A lone tryptophan is the only aromatic residue at the site considered here, a surface of helix, strand and loop on a DUF2845 domain-containing protein from Pseudomonadota. The binder is a nanobody (VHH) of 117 residues.

Target sequence: MPILFCVAIVSVAHAQGRSLPAGALREGTLANEKLIRDAKIGVAAKVAVLGCSKPETLQPFVLAAPTGKIGSRHWKEQWVIGGCGKTYPITIDFMEDGQNAAIWTIRDR

Starting nanobody: EVQLVESGGGLVQPGGSLRLSCAASGGTLSTYSIGWFRQAPGKEREFVAAIFDSGSYTAYADSVKGRFTISADNSKNTAYLQMNSLKPEDTAVYYCAKFSADFSYDWGQGTLVTVSS

Predicted starting complex, target first:
């Protein structure tokens, strides 16, 4: 799904969740279904390196809105992964690849 | 239900190489993401490597980068882990796993790799 104008609009005023992580703009993700599925593999890998191979929940937050030209925009999210009795905040950079898809990179910090 | 079967484990000297295979049945590999994990005695299972979308993305644990290579052959419905420059700390049971969009894993039964003089 394109990230466009989604005025979806939503209710922006209703970015509820308990509290937003420091620096988060709102709860949710701008990634489409394929990108979410792709990035979950890397997030599962990172969480496993941190000591948990049983991730259970994912709560995404937008940290930085998309900037750049269409086709090469980039944005940043933090996915808070719950599992093994703990939570793991994972920062992910997303960037469009110019081919109507996007790539993702997990930040070490 | 997808079933995963690992093979290729064995005893090898430090500095040696092994290639592990993960054969999938009950579905095609091109609809999965495959990861390799390992568990040494008394330790938690840890991530080793993952491959997605026929190799358009791969990831490695820092401890194996440069030594291990994950690949897939979708025509054989099989993923591979090439392990080079093996060290005693690589000794573990190696598992392949299928990741799905519901954030779950299907695990194989494991194959033992022992790196010892």

All structures and effects on binding are computed, not measured. Residues are numbered sequentially along each chain, not by an antibody scheme. Each design mutates the parent, the best nanobody so far, and is compared with it.

## Design 1: position 103

Glutamate in place of Phe103, in the nanobody's CDR3, is predicted to weaken binding. The mutation trades an aromatic ring for a negative charge, but neither this design nor the starting nanobody can be placed reliably on the target, so contacts cannot explain the loss. The parent is unchanged.

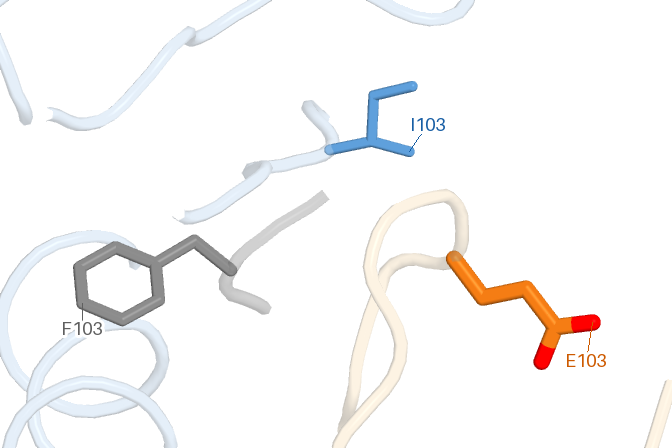
Glutamate in place of Phe103 near the target's Ile103, with the old binder laid onto the new pose, the old side chain gray, the new one orange and target residues blue. Only one of the repeated predictions is pictured each time, with dashes for its possible hydrogen bonds; some don't hold up in repeat predictions, and the text doesn't count them.

## Design 2: positions 57 and 103

With proline in place of Tyr57 in CDR2 and isoleucine in place of Phe103, computed binding goes down. Both mutations remove a ring that is aromatic, and proline also constrains the backbone. The placement remains uncertain and the two effects cannot be separated. Neither mutation is kept.

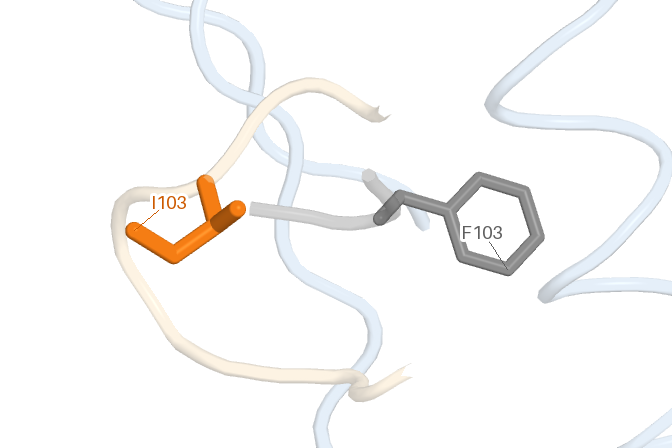
Isoleucine in place of Phe103, with the old binder laid onto the new pose and no target residue close enough to be drawn.

## Design 3: positions 52 and 105

Arginine in place of Phe52 in CDR2, together with aspartate in place of Tyr105 in CDR3, is predicted to weaken binding. Charges replace aromatic side chains at both positions, but there is again no dependable model of the complex from which to read a cause. The starting nanobody remains the parent.

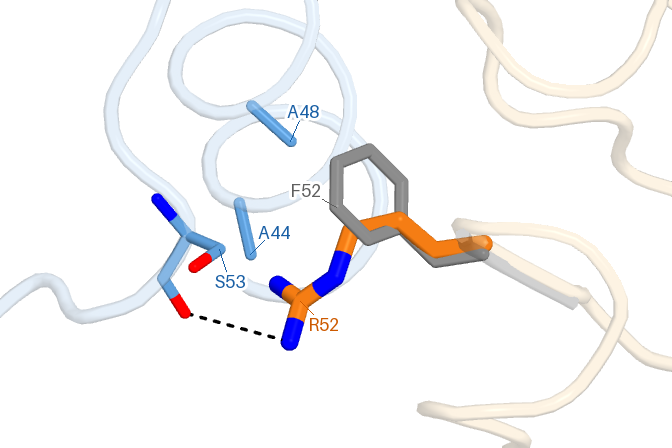
Arginine in place of Phe52 near the target's Ala44, Ala48 and Ser53, with the old binder laid onto the new pose.

## Design 4: positions 33 and 103

Glycine in place of Ser33 in CDR1 and tryptophan in place of Phe103 send computed binding sharply up. The nanobody now has a well-defined position on the target. Trp103 lies against the target's Lys40, Pro55, Glu56, Thr57, Leu58 and Ile81 and forms a hydrogen bond to the backbone of Lys40, while Gly33 only grazes the target's Ile41.

An indole offers a broad nonpolar face and an NH donor, which plausibly suits this meeting point of helix, loop and strands. The contacts point to tryptophan, although this design alone cannot divide the credit. It becomes the parent, carrying both mutations.

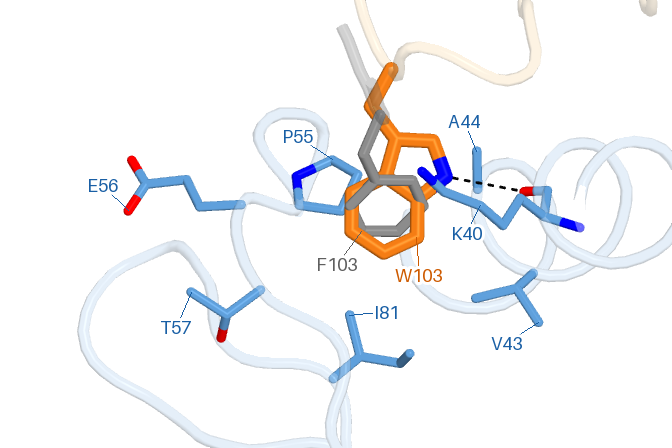
Tryptophan in place of Phe103 among the target's Lys40, Val43, Ala44, Pro55, Glu56, Thr57 and Ile81.

## Design 5: position 52

Isoleucine in place of Phe52 is predicted to strengthen binding. The phenylalanine rests against the target's Ile41 and Trp104, and isoleucine keeps these contacts while also reaching Gly42. A compact, branched side chain may fit more closely than a flat ring against the helix, where the target's glycine leaves the backbone exposed. Ile52 is carried forward in the new parent.

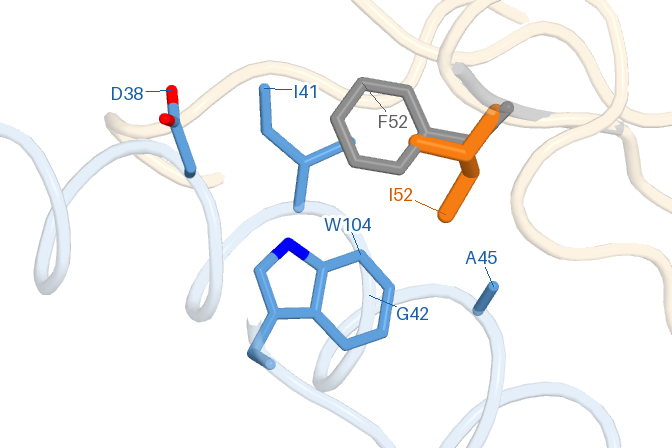
Isoleucine in place of Phe52 beside the target's Asp38, Ile41, Gly42, Ala45 and Trp104.

## Design 6: position 103

Computed binding falls steeply with methionine in place of Trp103. Methionine still meets the target's Lys40, Pro55 and Leu58, but gives up Glu56, Thr57, Ile81 and the hydrogen bond to the Lys40 backbone. A new hydrogen bond from the nanobody's Tyr105 to the backbone of the target's Ala44 does not make up the difference. Nonpolar character alone appears insufficient here, and the parent keeps its tryptophan.

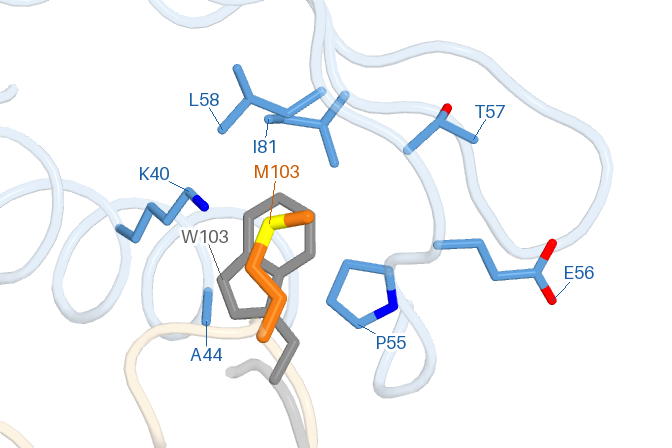
Methionine in place of Trp103 among the target's Lys40, Ala44, Pro55, Glu56, Thr57, Leu58 and Ile81.

## Design 7: position 103

Glutamine in place of Trp103 is predicted to weaken binding greatly. Of the tryptophan's partners on the target, only Pro55 remains. The nanobody's Ala101 also loses its backbone hydrogen bond to the target's Lys40, though it now leans against that residue. Glutamine can donate a hydrogen bond, as indole does, but makes none here, perhaps because it lacks the bulk and rigidity to hold its amide in position. The mutation is dropped.

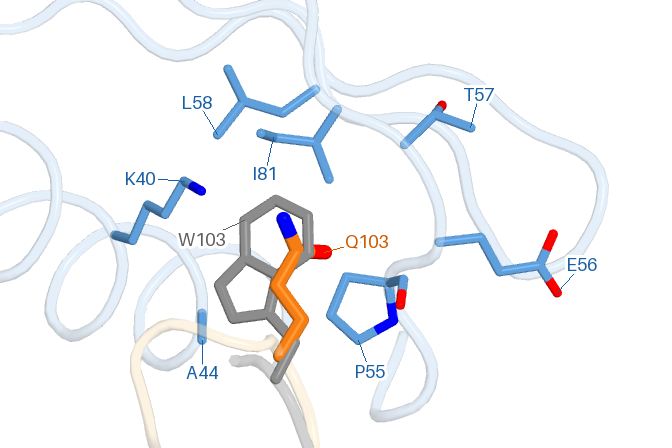
Glutamine in place of Trp103, shown with the target's Lys40, Ala44, Pro55, Glu56, Thr57, Leu58 and Ile81.

## Design 8: position 103

With aspartate in place of Trp103, computed binding goes far down. The short carboxylate only brushes the target's Pro55, and the whole nanobody shifts. Its Ile52 leaves the target's Gly42, while its Ala101 leaves Arg37 and trades its hydrogen bond with Lys40 for one between the two backbones.

The nanobody's Tyr57 and Phe99 pick up contacts with the target's Gly42 and Ile41, respectively, without rescuing the design. Aspartate probably can neither cover the nonpolar surface nor donate to a backbone carbonyl, and the parent stands.

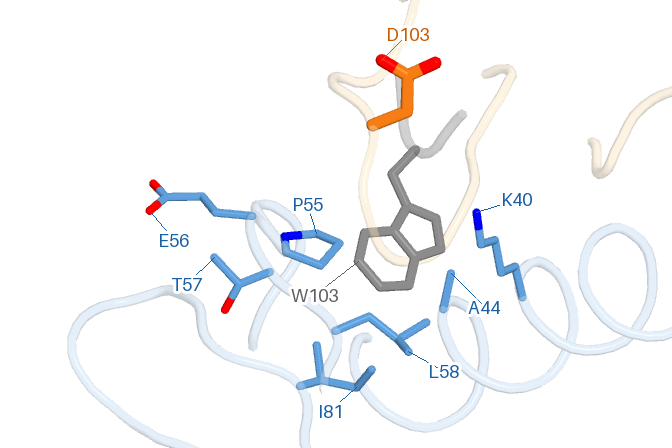
Aspartate in place of Trp103, shown with the target's Lys40, Ala44, Pro55, Glu56, Thr57, Leu58 and Ile81.

## Design 9: position 103

Phenylalanine in place of Trp103, which restores the starting residue, is predicted to weaken binding, though less severely than methionine, glutamine or aspartate. The ring retains the target's Lys40, Pro55, Leu58 and Ile81 and adds Ala44, and the nanobody's Trp107 comes to rest against the target's Ser53. Glu56, Thr57 and the backbone hydrogen bond are lost.

This reversal isolates a benefit of tryptophan over phenylalanine, likely from its larger ring system and its NH. Trp103 stays.

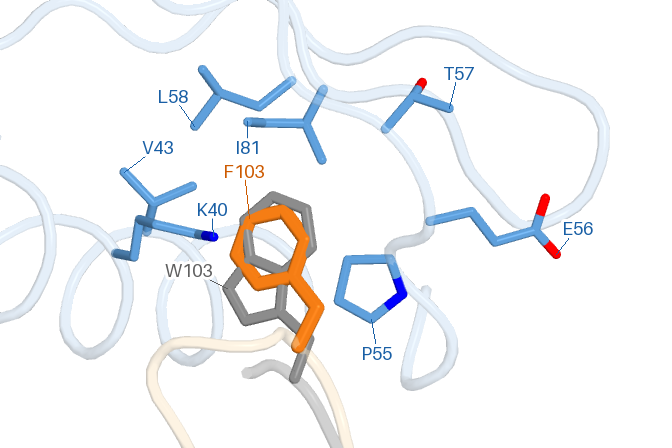
Phenylalanine in place of Trp103 among the target's Lys40, Val43, Pro55, Glu56, Thr57, Leu58 and Ile81.

## Design 10: positions 31 and 52

Tyrosine in place of Thr31 in CDR1, combined with tyrosine in place of Ile52, lowers computed binding. Residue 31 only skims the target's Ile41 in either form. Tyr52 keeps the target's Ile41 and Trp104 and gains contact and a hydrogen bond with Asp38, but leaves Gly42. The nanobody's Tyr57 newly reaches the target's Gly42 and Ile106, and its Phe99 reaches Ile41.

These added contacts do not explain a loss. A poorer fit for rings at position 52 would agree with design 5, but Tyr31 may also contribute. Neither mutation is retained.

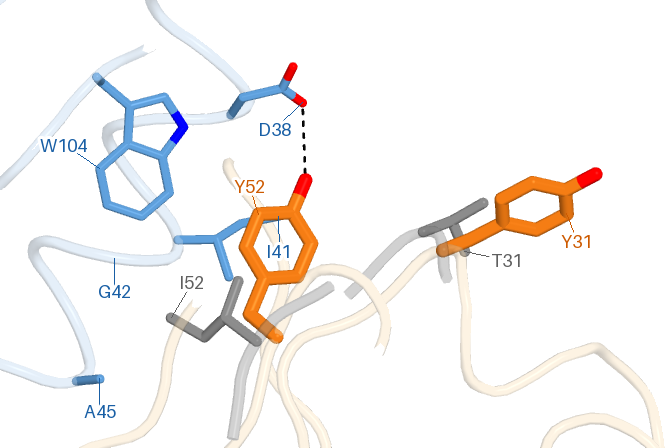
Tyrosine in place of Ile52 and of Thr31, with the target's Asp38, Ile41, Gly42, Ala45 and Trp104.

## Design 11: position 33

Lysine in place of Gly33 leaves computed binding essentially unchanged. The long side chain makes fuller contact with the target's Ile41 than glycine does, while the nanobody's Ile52 loses the target's Gly42 and Trp104. Gain and loss may cancel, and the position evidently has room for more than glycine. The parent keeps Gly33.

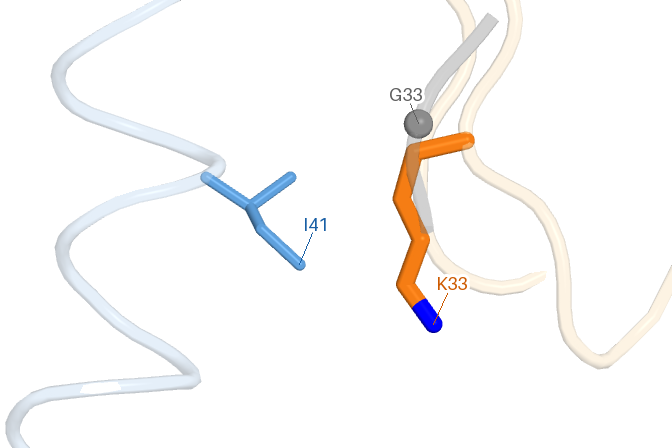
Lysine in place of Gly33 beside the target's Ile41.

## Design 12: position 105

Glutamine in place of Tyr105 is predicted to have little effect on binding. Tyrosine lies against the target's loop residues Ser53 and Pro55, whereas glutamine forms a hydrogen bond to the Ser53 backbone. The nanobody's Ile52 moves from the target's Gly42 to Ala45, and its Phe99 gains Ala48. The exchange of ring contacts for a polar bond appears roughly even, and the mutation is not adopted.

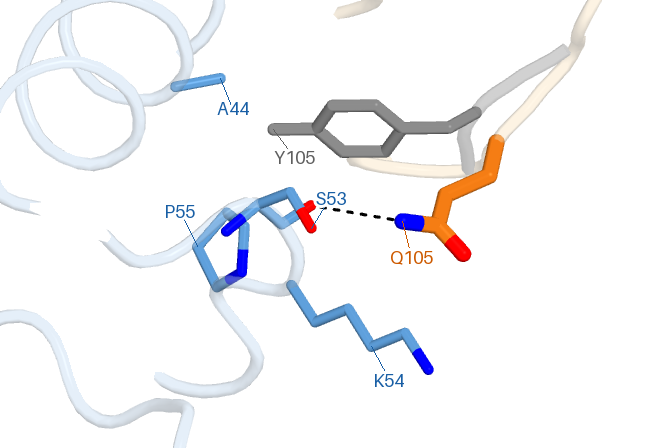
Glutamine in place of Tyr105 near the target's Ala44, Ser53, Lys54 and Pro55.

## Design 13: position 57

Computed binding holds about level with lysine in place of Tyr57. Tyrosine touches the target's Ala45 and Trp104, and lysine keeps only Trp104, perhaps by laying its long aliphatic stem along the indole. The nanobody's Phe99 gains the target's Ile41, while its Ile52 loses Gly42. In this parent the ring at position 57 seems replaceable, but with no gain, Tyr57 remains.

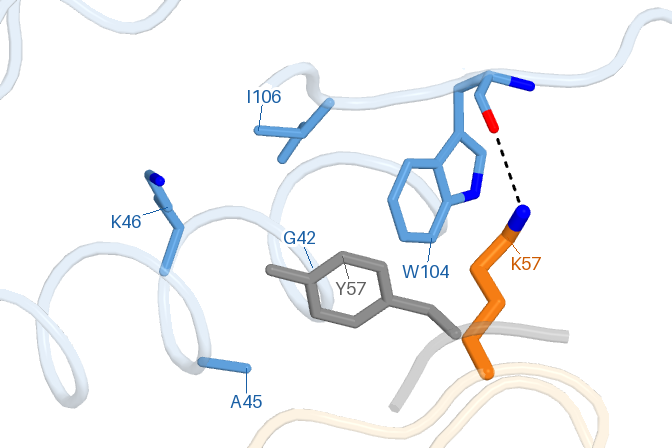
Lysine in place of Tyr57 near the target's Gly42, Ala45, Lys46, Trp104 and Ile106.

## Design 14: position 32

Phenylalanine in place of Tyr32, in CDR1, makes no appreciable difference to computed binding. Either ring has only glancing contact with the target's Ile41, so the hydroxyl probably does little at this edge of the interface. The parent is unchanged.

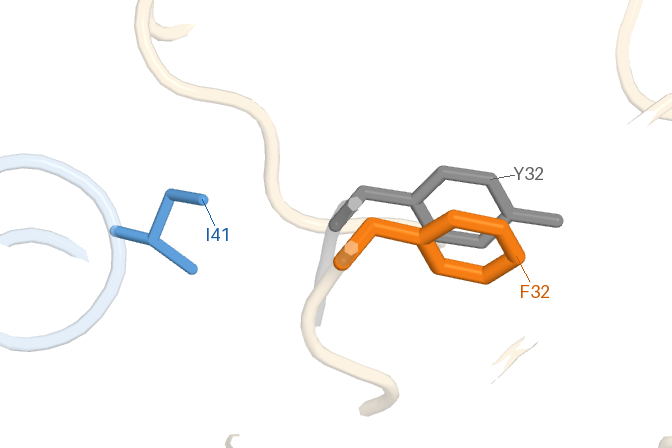
Phenylalanine in place of Tyr32 beside the target's Ile41.

## Design 15: position 105

Lysine in place of Tyr105 is predicted to strengthen binding. It exchanges the tyrosine's contacts with the target's Ser53 and Pro55 for a hydrogen bond to the Ser53 backbone. In CDR2, Ile52 gains the target's Ala45, and Tyr57 spreads onto Gly42 and Ile106.

Glutamine also bonds to that backbone without a predicted gain, so the mere presence of the bond is not the explanation. A charged donor on a longer chain may serve better, or may let CDR2 settle more closely. This design becomes the parent.

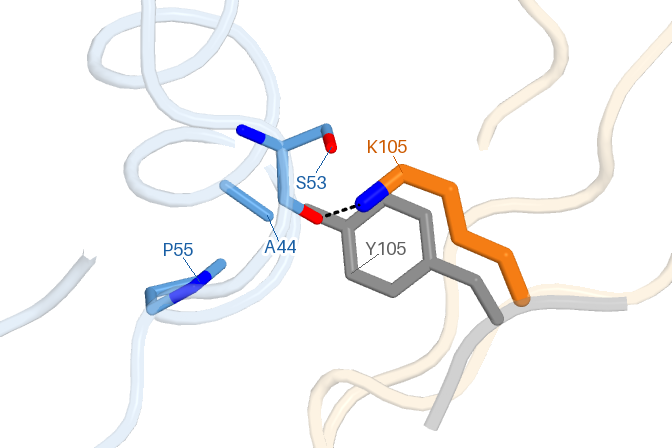
Lysine in place of Tyr105 near the target's Ala44, Ser53 and Pro55.

## Design 16: position 57

With phenylalanine in place of Tyr57, computed binding goes down. Tyrosine in this parent spans the target's Gly42, Ala45, Trp104 and Ile106, while phenylalanine meets only Trp104. No hydrogen bond is modelled for the hydroxyl, which may instead extend or orient the ring.

Lysine also keeps only Trp104 and is tolerated in design 13, but Tyr57 in that earlier parent has less contact to lose. Tyr57 is retained.

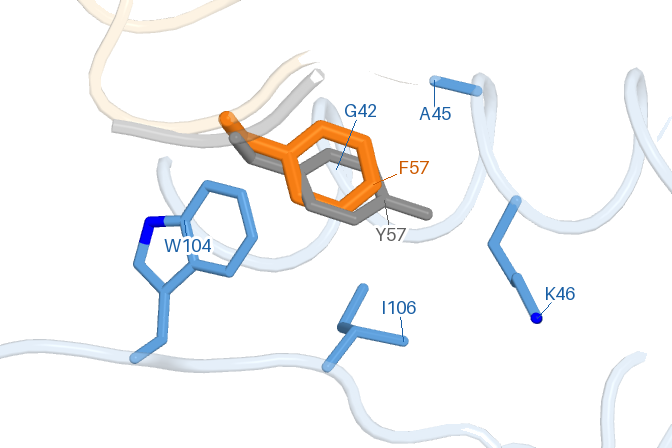
Phenylalanine in place of Tyr57 near the target's Gly42, Ala45, Lys46, Trp104 and Ile106.

## Design 17: position 103

Tyrosine in place of Trp103 is predicted to weaken binding markedly. It touches the target's Lys40, Ala44 and Pro55, but loses Glu56, Thr57, Leu58, Ile81 and the backbone hydrogen bond. The nanobody's Tyr57 also comes away from the target's Gly42, Ala45 and Trp104.

Phenylalanine, in an earlier parent, still reaches Leu58 and Ile81, so the hydroxyl may keep the ring from seating against these nonpolar residues. The mutation is dropped.

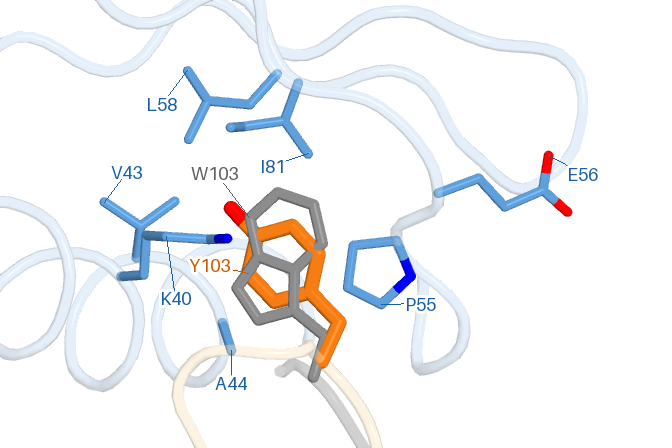
Tyrosine in place of Trp103 among the target's Lys40, Val43, Ala44, Pro55, Glu56, Leu58 and Ile81.

## The resulting nanobody

The best overall is design 15, with glycine in place of Ser33, isoleucine in place of Phe52, tryptophan in place of Phe103 and lysine in place of Tyr105. Its computed binding is far above that of the starting nanobody, and its interface is modelled with confidence.

Final sequence: EVQLVESGGGLVQPGGSLRLSCAASGGTLSTYGIGWFRQAPGKEREFVAAIIDSGSYTAYADSVKGRFTISADNSKNTAYLQMNSLKPEDTAVYYCAKFSADWSKDWGQGTLVTVSS

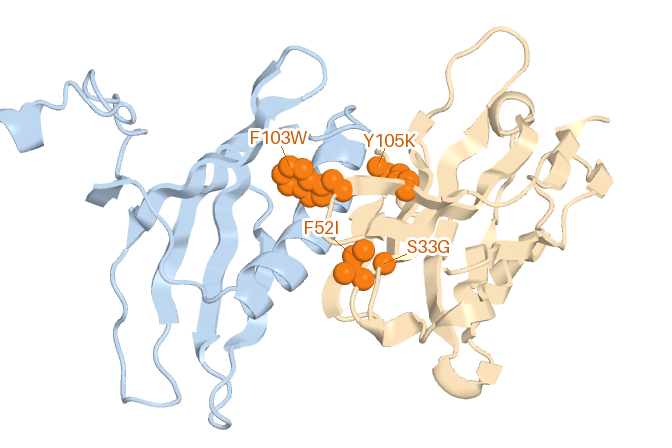
The whole final complex, with the target pale blue, the binder pale orange and the side chains that differ from the start as orange spheres.

## What the predictions favor

Above all, the predictions favor tryptophan at nanobody position 103, covering the target's Lys40, the stretch from Pro55 to Leu58, and Ile81, with a hydrogen bond to the Lys40 backbone. In CDR2 they favor a compact nonpolar isoleucine at 52, against the target's Ile41, Ala45 and Trp104, and tyrosine at 57, reaching from the helix to Trp104 and Ile106. At 105 they favor lysine, donating to the backbone of the target's Ser53.

Unmutated nanobody residues complete the modelled interface. Phe99 covers the target's Ala44 and Ala45, and Ala101 sits against Arg37 and Ile41 with a backbone hydrogen bond to Lys40. In the framework, Phe37 meets the target's Ser53, and Phe47 meets Ala48 and Val49. Nanobody positions 32 and 33 tolerate the single mutations tested there.

The predictions argue against smaller, polar or acidic side chains at 103, where even other aromatics fall short. They also disfavor a ring at 52, most clearly phenylalanine, and removal of the Tyr57 hydroxyl when Lys105 is present.